# Fitting a nanobody to the helices and strands of a DUF1330 protein

A protein surface that mixes hydrophobic side chains, backbone groups and scattered charges poses an awkward chemical problem. A binder has to cover the greasy parts while finding partners for the polar groups it takes away from water. Here the surface belonged to a DUF1330 domain-containing protein from Chloroflexota, and the binder was a nanobody. All structures and effects described here came from a structural model, so they are plausible predictions that no experiment has checked.

Target sequence: MLITPSHRIMIMYDIHPDKHEEYYQYVLGEFVPELQKMGLYMIYAWQVYGENQPERFVEFVCESATILKNALLSPEFQQAEERLKEYTLNYRRKVVIFKNRPQV

Starting nanobody: QVQLVESGGGLVQAGGSLRLSCTASGRTLSTYNVAWFRQAPGKEREFLATVNWVTGTTYYMDSVKGRFTISRDKGKNTVYLQMDSLKPEDTAVYYCTAITLRDDRGTYWGQGTQVTVSS

Residues are numbered sequentially along each chain, without an antibody numbering scheme. Each mutant carried one replacement in the nanobody and was compared with the parent sequence, meaning the best design up to that point.

## 1. T57->S

T57, in CDR2, had no steady contact with the target, and serine removed only its methyl group. The modelled interface was essentially unchanged, and the parent sequence was kept. S57 just grazed the target's Y41, which suggested that the methyl mattered little.

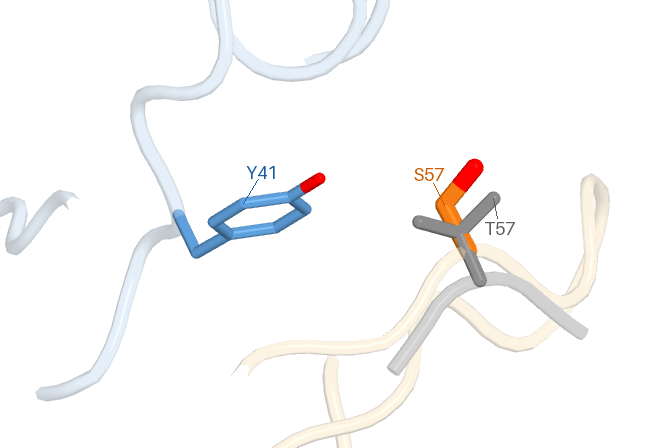
T57->S beside the target's Y41, with the old side chain in gray, the new one in orange and target residues in blue. Throughout, dashed lines are the polar contacts of just the one model drawn; the description keeps to bonds found in a majority of the models.

## 2. I99->L

I99, in CDR3, rested against the target's strand residues M42, I43 and Y44. Replacing it with leucine was predicted to destabilize the complex, and the mutant could not be placed with confidence. The two side chains are equally large and similarly hydrophobic, so shape was the likely issue. Isoleucine branches closer to the backbone, which may have suited this strand surface.

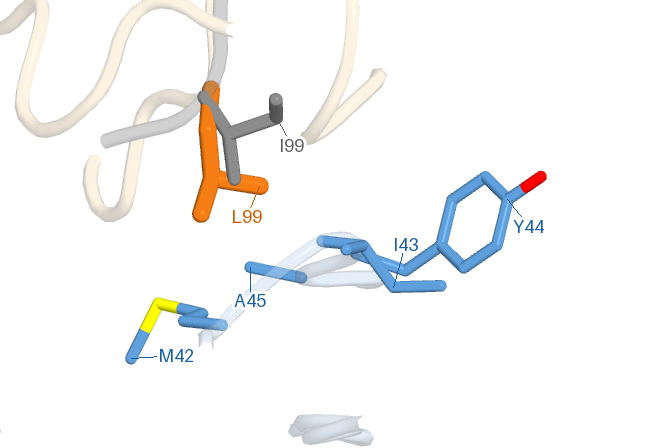
I99->L with target residues M42, I43, Y44 and A45.

## 3. T107->W

T107, in CDR3, hydrogen-bonded to the backbone of the target's A45 through both its own backbone and its side chain. With tryptophan there, the modelled interface deteriorated, and no reliable binding arrangement emerged. The replacement removed the hydroxyl that probably helped fix the loop against the strand, and the large ring may also have been hard to accommodate.

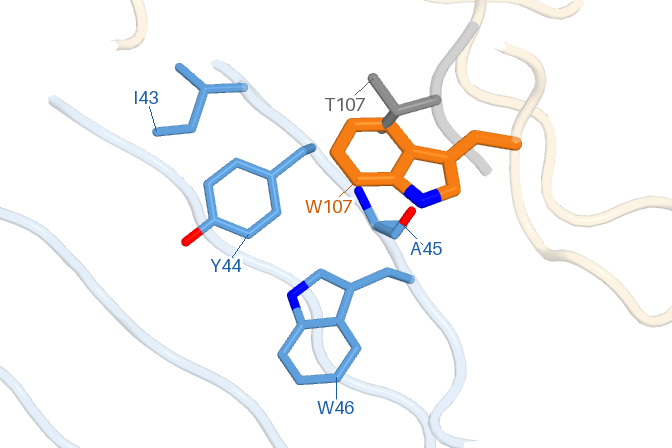
T107->W with target residues I43, Y44, A45 and W46.

## 4. L101->Y

L101, in CDR3, lay among the target's helical V27 and L28 and its strand residues M42 and V58, while its backbone hydrogen-bonded to the target's R56. Tyrosine was predicted to destabilize the complex and left the nanobody's position uncertain. A rigid ring with a polar tip was presumably a poor match for this hydrophobic recess.

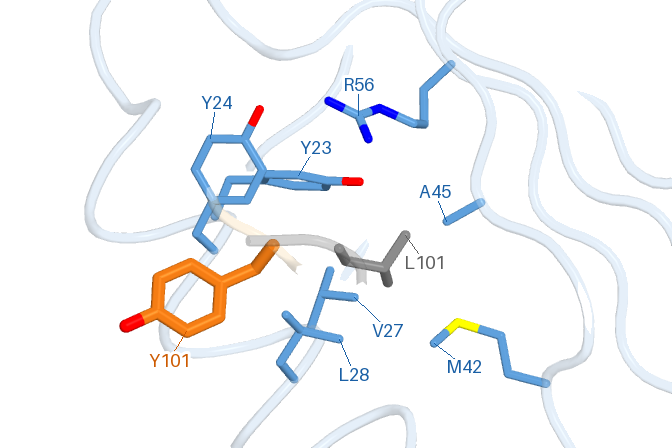
L101->Y with target residues including V27, L28, M42 and R56.

## 5. L101->I

Isoleucine kept the volume and hydrophobicity that L101 brought to the target's V27, L28, M42 and V58, but moved the branch point. The modelled interface deteriorated, with no dependable pose to inspect. Hydrophobicity alone was apparently not enough, and leucine's forked end may have filled the space better.

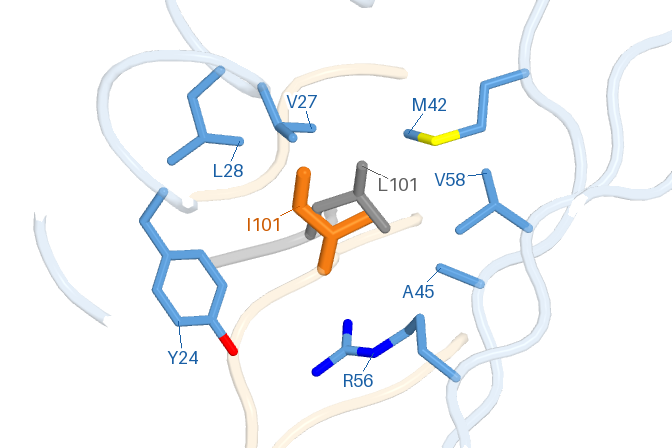
L101->I with target residues including V27, L28, M42 and V58.

## 6. T107->A

Alanine at 107 kept the backbone that paired with the target's A45 but gave up threonine's side-chain hydrogen bond to it. This replacement was predicted to destabilize the complex, and its docking was unresolved. Since a small residue and a large one had both fared worse, the missing hydroxyl was a better common explanation than crowding.

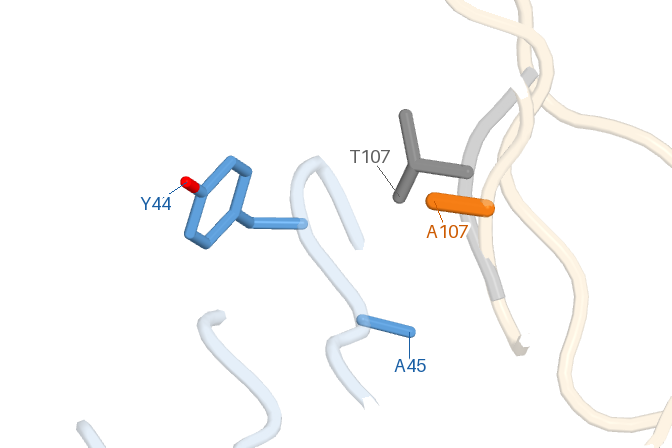
T107->A beside target residues Y44 and A45.

## 7. D103->G

D103, in CDR3, hydrogen-bonded through its backbone to the target's R56. When it became glycine, the modelled interface deteriorated and the nanobody had no well-defined position. Glycine could in principle make the same bond, so the aspartate side chain probably contributed too, perhaps by shaping the loop or by attracting the arginine.

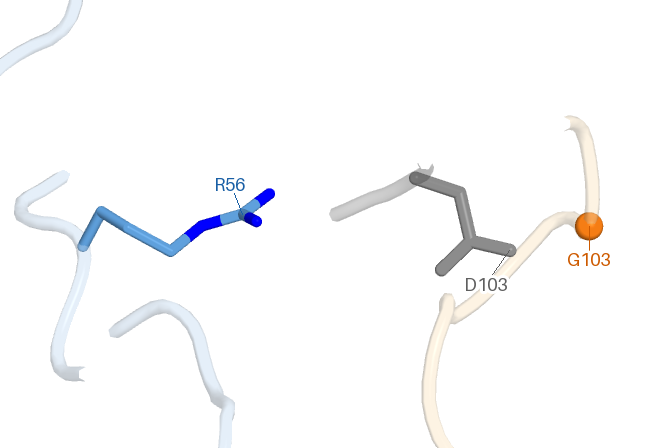
D103->G laid onto the pose of the parent sequence, beside the target's R56.

## 8. D103->R

Arginine reversed the charge of D103, whose backbone had bonded to the target's R56. The mutant was predicted to form a less stable complex, without a trustworthy pose. Repulsion between arginines may have contributed, but it could not account for the glycine result. Loss of the carboxylate fitted both.

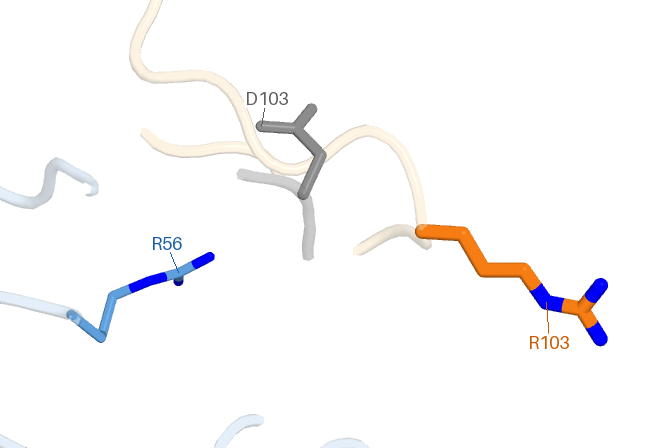
D103->R superposed on the pose of the parent sequence, next to the target's R56.

## 9. N33->R

N33, in CDR1, hydrogen-bonded to the target's Q36 and leaned against its M42. Introducing arginine made the modelled interface deteriorate, and the model settled on no convincing arrangement. A short neutral amide plausibly suited this boundary between polar and hydrophobic surface better than a long, charged side chain.

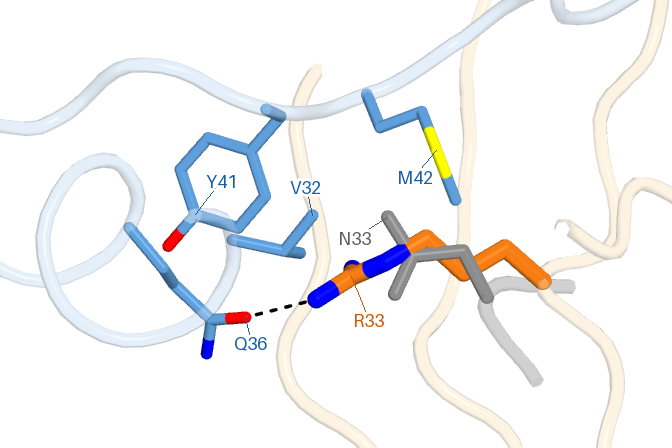
N33->R with target residues V32, Q36, Y41 and M42.

## 10. T100->K

T100, in CDR3, only brushed the target's A45 and R56. Lysine in its place was predicted to destabilize the complex severely, leaving no credible pose. Such light contacts did not explain so large a loss. The lysine may have disturbed the loop between the nanobody's I99 and L101, or brought positive charge too near the target's R56.

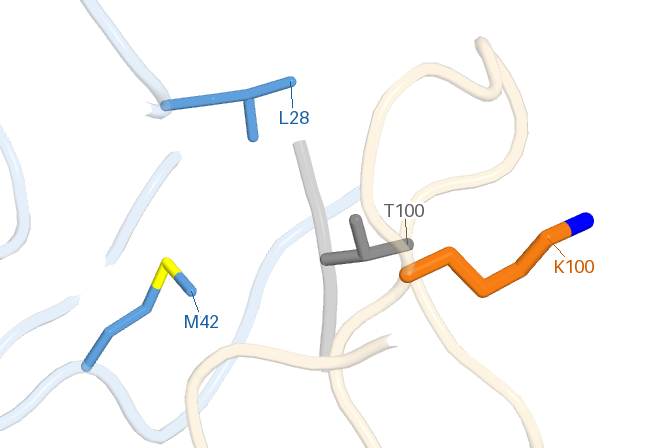
T100->K laid onto the pose of the parent sequence, with target residues L28 and M42.

## 11. L101->W

Tryptophan put the largest side chain where L101 had nestled against the target's V27, L28, M42 and V58. The modelled interface deteriorated, and the binding mode was left undetermined. As with tyrosine, the likely difficulty was fitting a flat, bulky ring into a space suited to leucine.

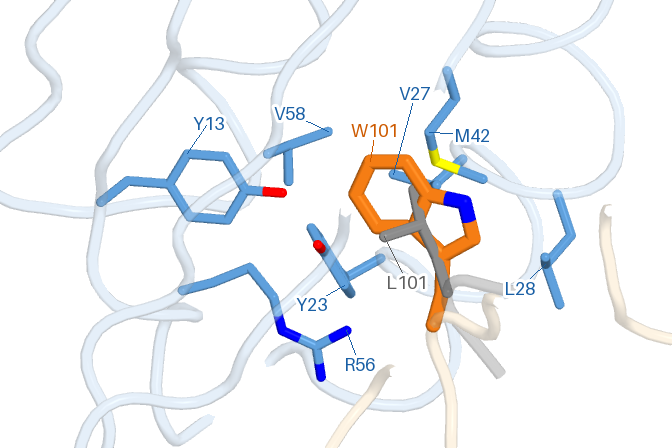
L101->W with target residues including Y23, V27, L28, M42 and V58.

## 12. N52->A

N52, in CDR2, made no lasting contact with the target. Trimming it to alanine was predicted to stabilize the complex, and this mutant became the parent sequence. A52 made no steady contact either, but the nanobody's R102, in CDR3, now lay against the target's L28. The benefit was therefore probably indirect, perhaps through a small adjustment in how the loops sat.

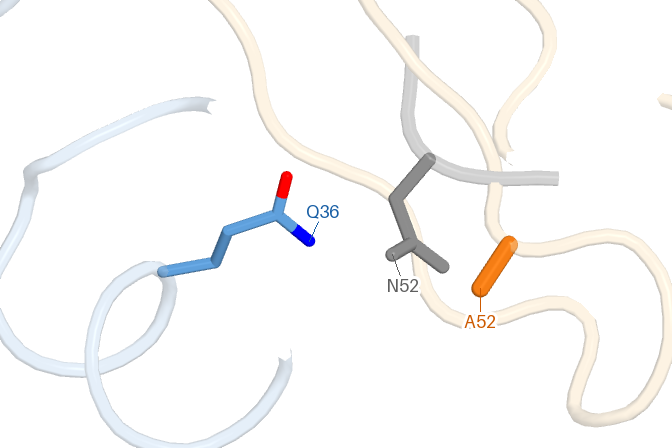
N52->A near the target's Q36.

## 13. L101->G

In the new parent sequence, L101 touched the target's V27, V32, M42, R56 and V58 and kept its backbone bond to R56. Glycine removed the side chain altogether. The modelled interface deteriorated sharply, and no pose could be assigned with confidence. The replacement presumably emptied the recess and loosened the loop, so too little bulk was no remedy for too much.

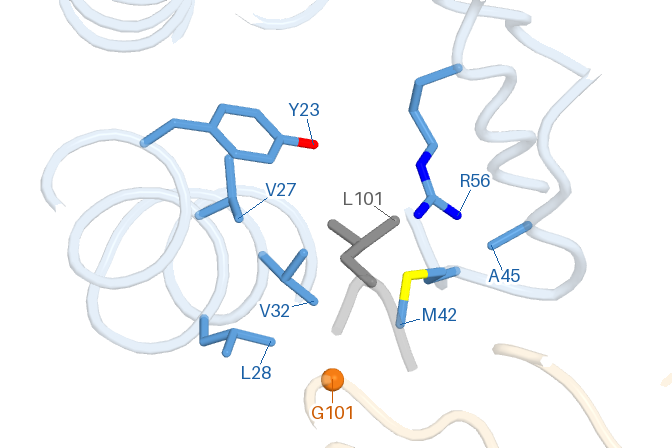
L101->G laid onto the pose of the parent sequence, with target residues including V27, V32, M42 and R56.

## 14. Y59->D

Y59, in CDR2, rested its ring against the target's Y41. Aspartate was predicted to destabilize the complex greatly, and the nanobody's placement became unreliable. A short carboxylate offers little surface to an aromatic neighbour and is costly to take out of water, which probably explained the loss.

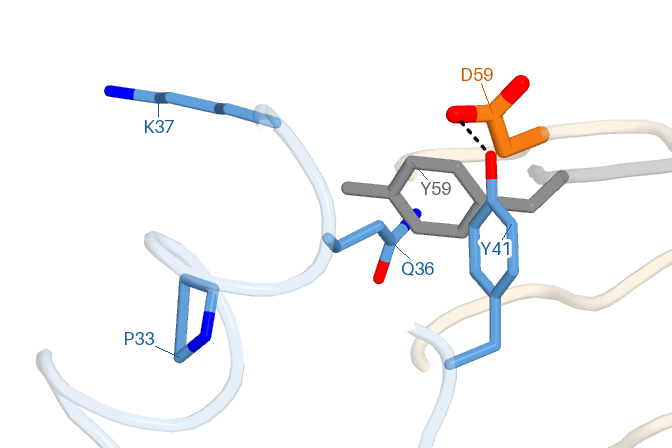
Y59->D with target residues P33, Q36, K37 and Y41.

## 15. V54->S

V54, in CDR2, had no consistent partner on the target. With serine there, the modelled interface improved, and the replacement joined A52 in the parent sequence. S54 also made no steady contact, so the contacts offered no explanation. A small polar residue may simply have suited this part of the loop better.

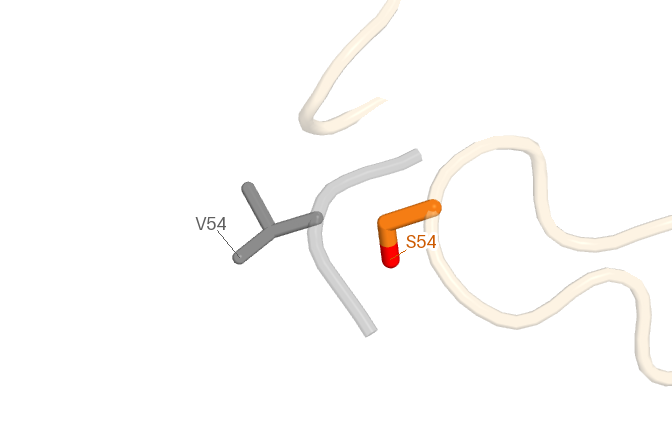
V54->S, with no target residue close enough to be drawn.

## 16. L101->Y

Tyrosine was tried at 101 again, now in a nanobody carrying A52 and S54, where leucine touched the target's V27, V32, M42, R56 and V58. A large destabilization of the complex was predicted, with no clear binding geometry. The CDR2 replacements had apparently done nothing to make the recess accept a ring.

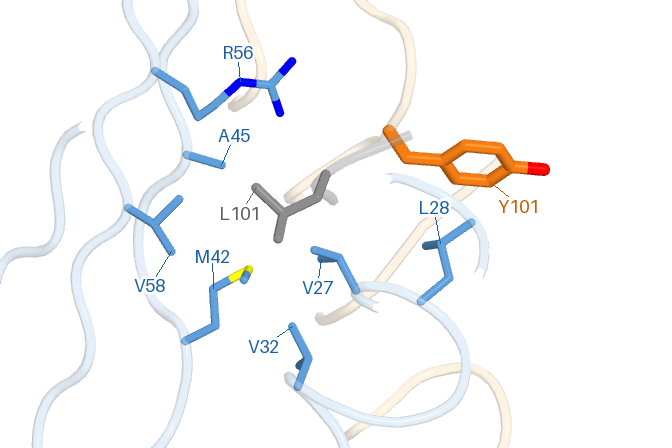
L101->Y with target residues including V27, V32, M42, R56 and V58.

## 17. R105->E

R105, in CDR3, made only glancing contact with the target's A45 and W46, and glutamate reversed its charge. This was predicted to stabilize the complex, and the mutant became the parent sequence.

E105 touched the same residues just as lightly, but the nanobody shifted on the target. Its N33 gained packing against the target's M42, and its framework residues F37 and F47 met the target's I43 and Y41, respectively. In exchange, N33 lost a hydrogen bond to the M42 backbone, and the nanobody's K65 lost a salt bridge to the target's E63. The gain seemed to come from this reseating, although the contacts did not show why the new charge caused it.

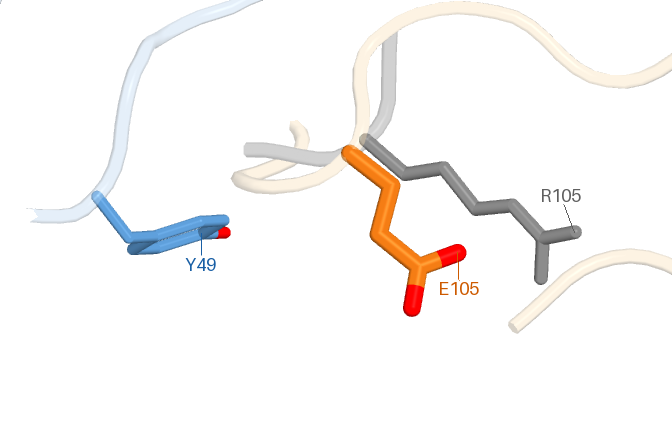
R105->E near the target's Y49.

## 18. D104->L

D104, in CDR3, lay against the target's loop residue Y49. On replacement with leucine, the modelled interface deteriorated, and the parent sequence was retained. L104 contacted the target's Q47 and P54 instead, and its backbone hydrogen-bonded to the target's R56. Elsewhere, the nanobody's N33, D62 and L101 lost packing against the target's M42, E63 and A45, respectively. The local gains probably came at the expense of the wider fit.

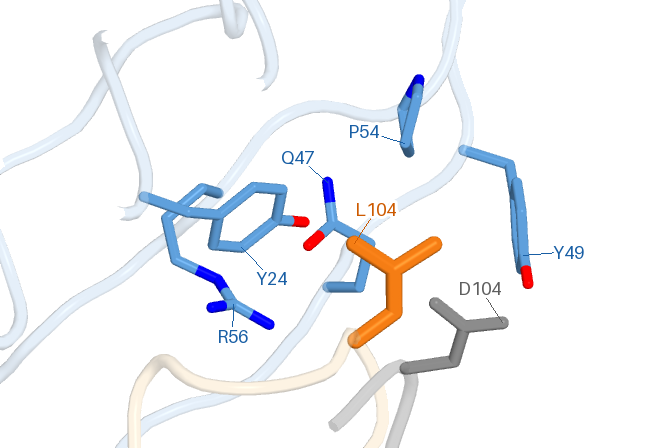
D104->L with target residues Y24, Q47, Y49, P54 and R56.

## What this target asks of a binder

The best design carried N52->A, V54->S and R105->E. Its modelled interface was greatly improved over the starting one, although confidence in that interface was only moderate.

Final nanobody: QVQLVESGGGLVQAGGSLRLSCTASGRTLSTYNVAWFRQAPGKEREFLATVAWSTGTTYYMDSVKGRFTISRDKGKNTVYLQMDSLKPEDTAVYYCTAITLRDDEGTYWGQGTQVTVSS

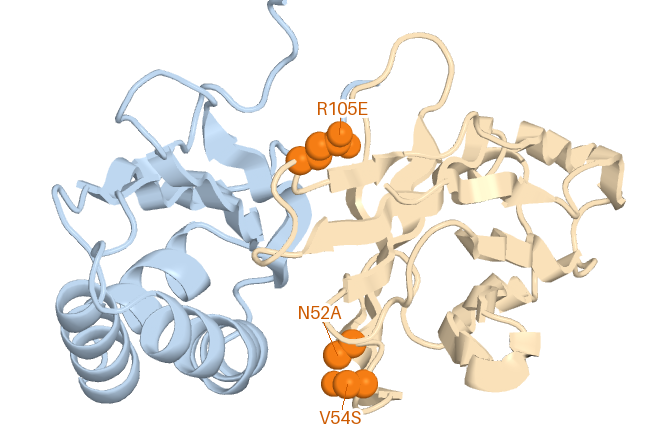
The final complex, with the target in pale blue, the nanobody in pale orange and the side chains that differ from the start as orange spheres.

The predictions favored a CDR3 closely matched in shape to the target. Leucine at 101 filled the recess formed by the target's V27, M42, A45, R56 and V58, isoleucine at 99 covered the target's M42 to Y44, and threonine at 107 bonded to the target's A45 backbone. They also favored keeping T100 and the aspartates at 103 and 104.

Around this core, the models favored a short amide at 33 for the target's Q36, and an aromatic ring at 59 against its Q36, K37 and Y41. The framework's F37 and F47 covered the target's I43, with F47 also reaching Y41 and V61, though neither phenylalanine was varied. The nanobody's D62 remained close to the like-charged E63 of the target, another untested feature.

The predictions argued against resizing or rebranching the hydrophobic anchors, removing the hydroxyl at 107, or placing positive charge at 33, 100 or 103. The gains came at positions that touched the target lightly or not at all, where the models favored small residues at 52 and 54 and glutamate at 105.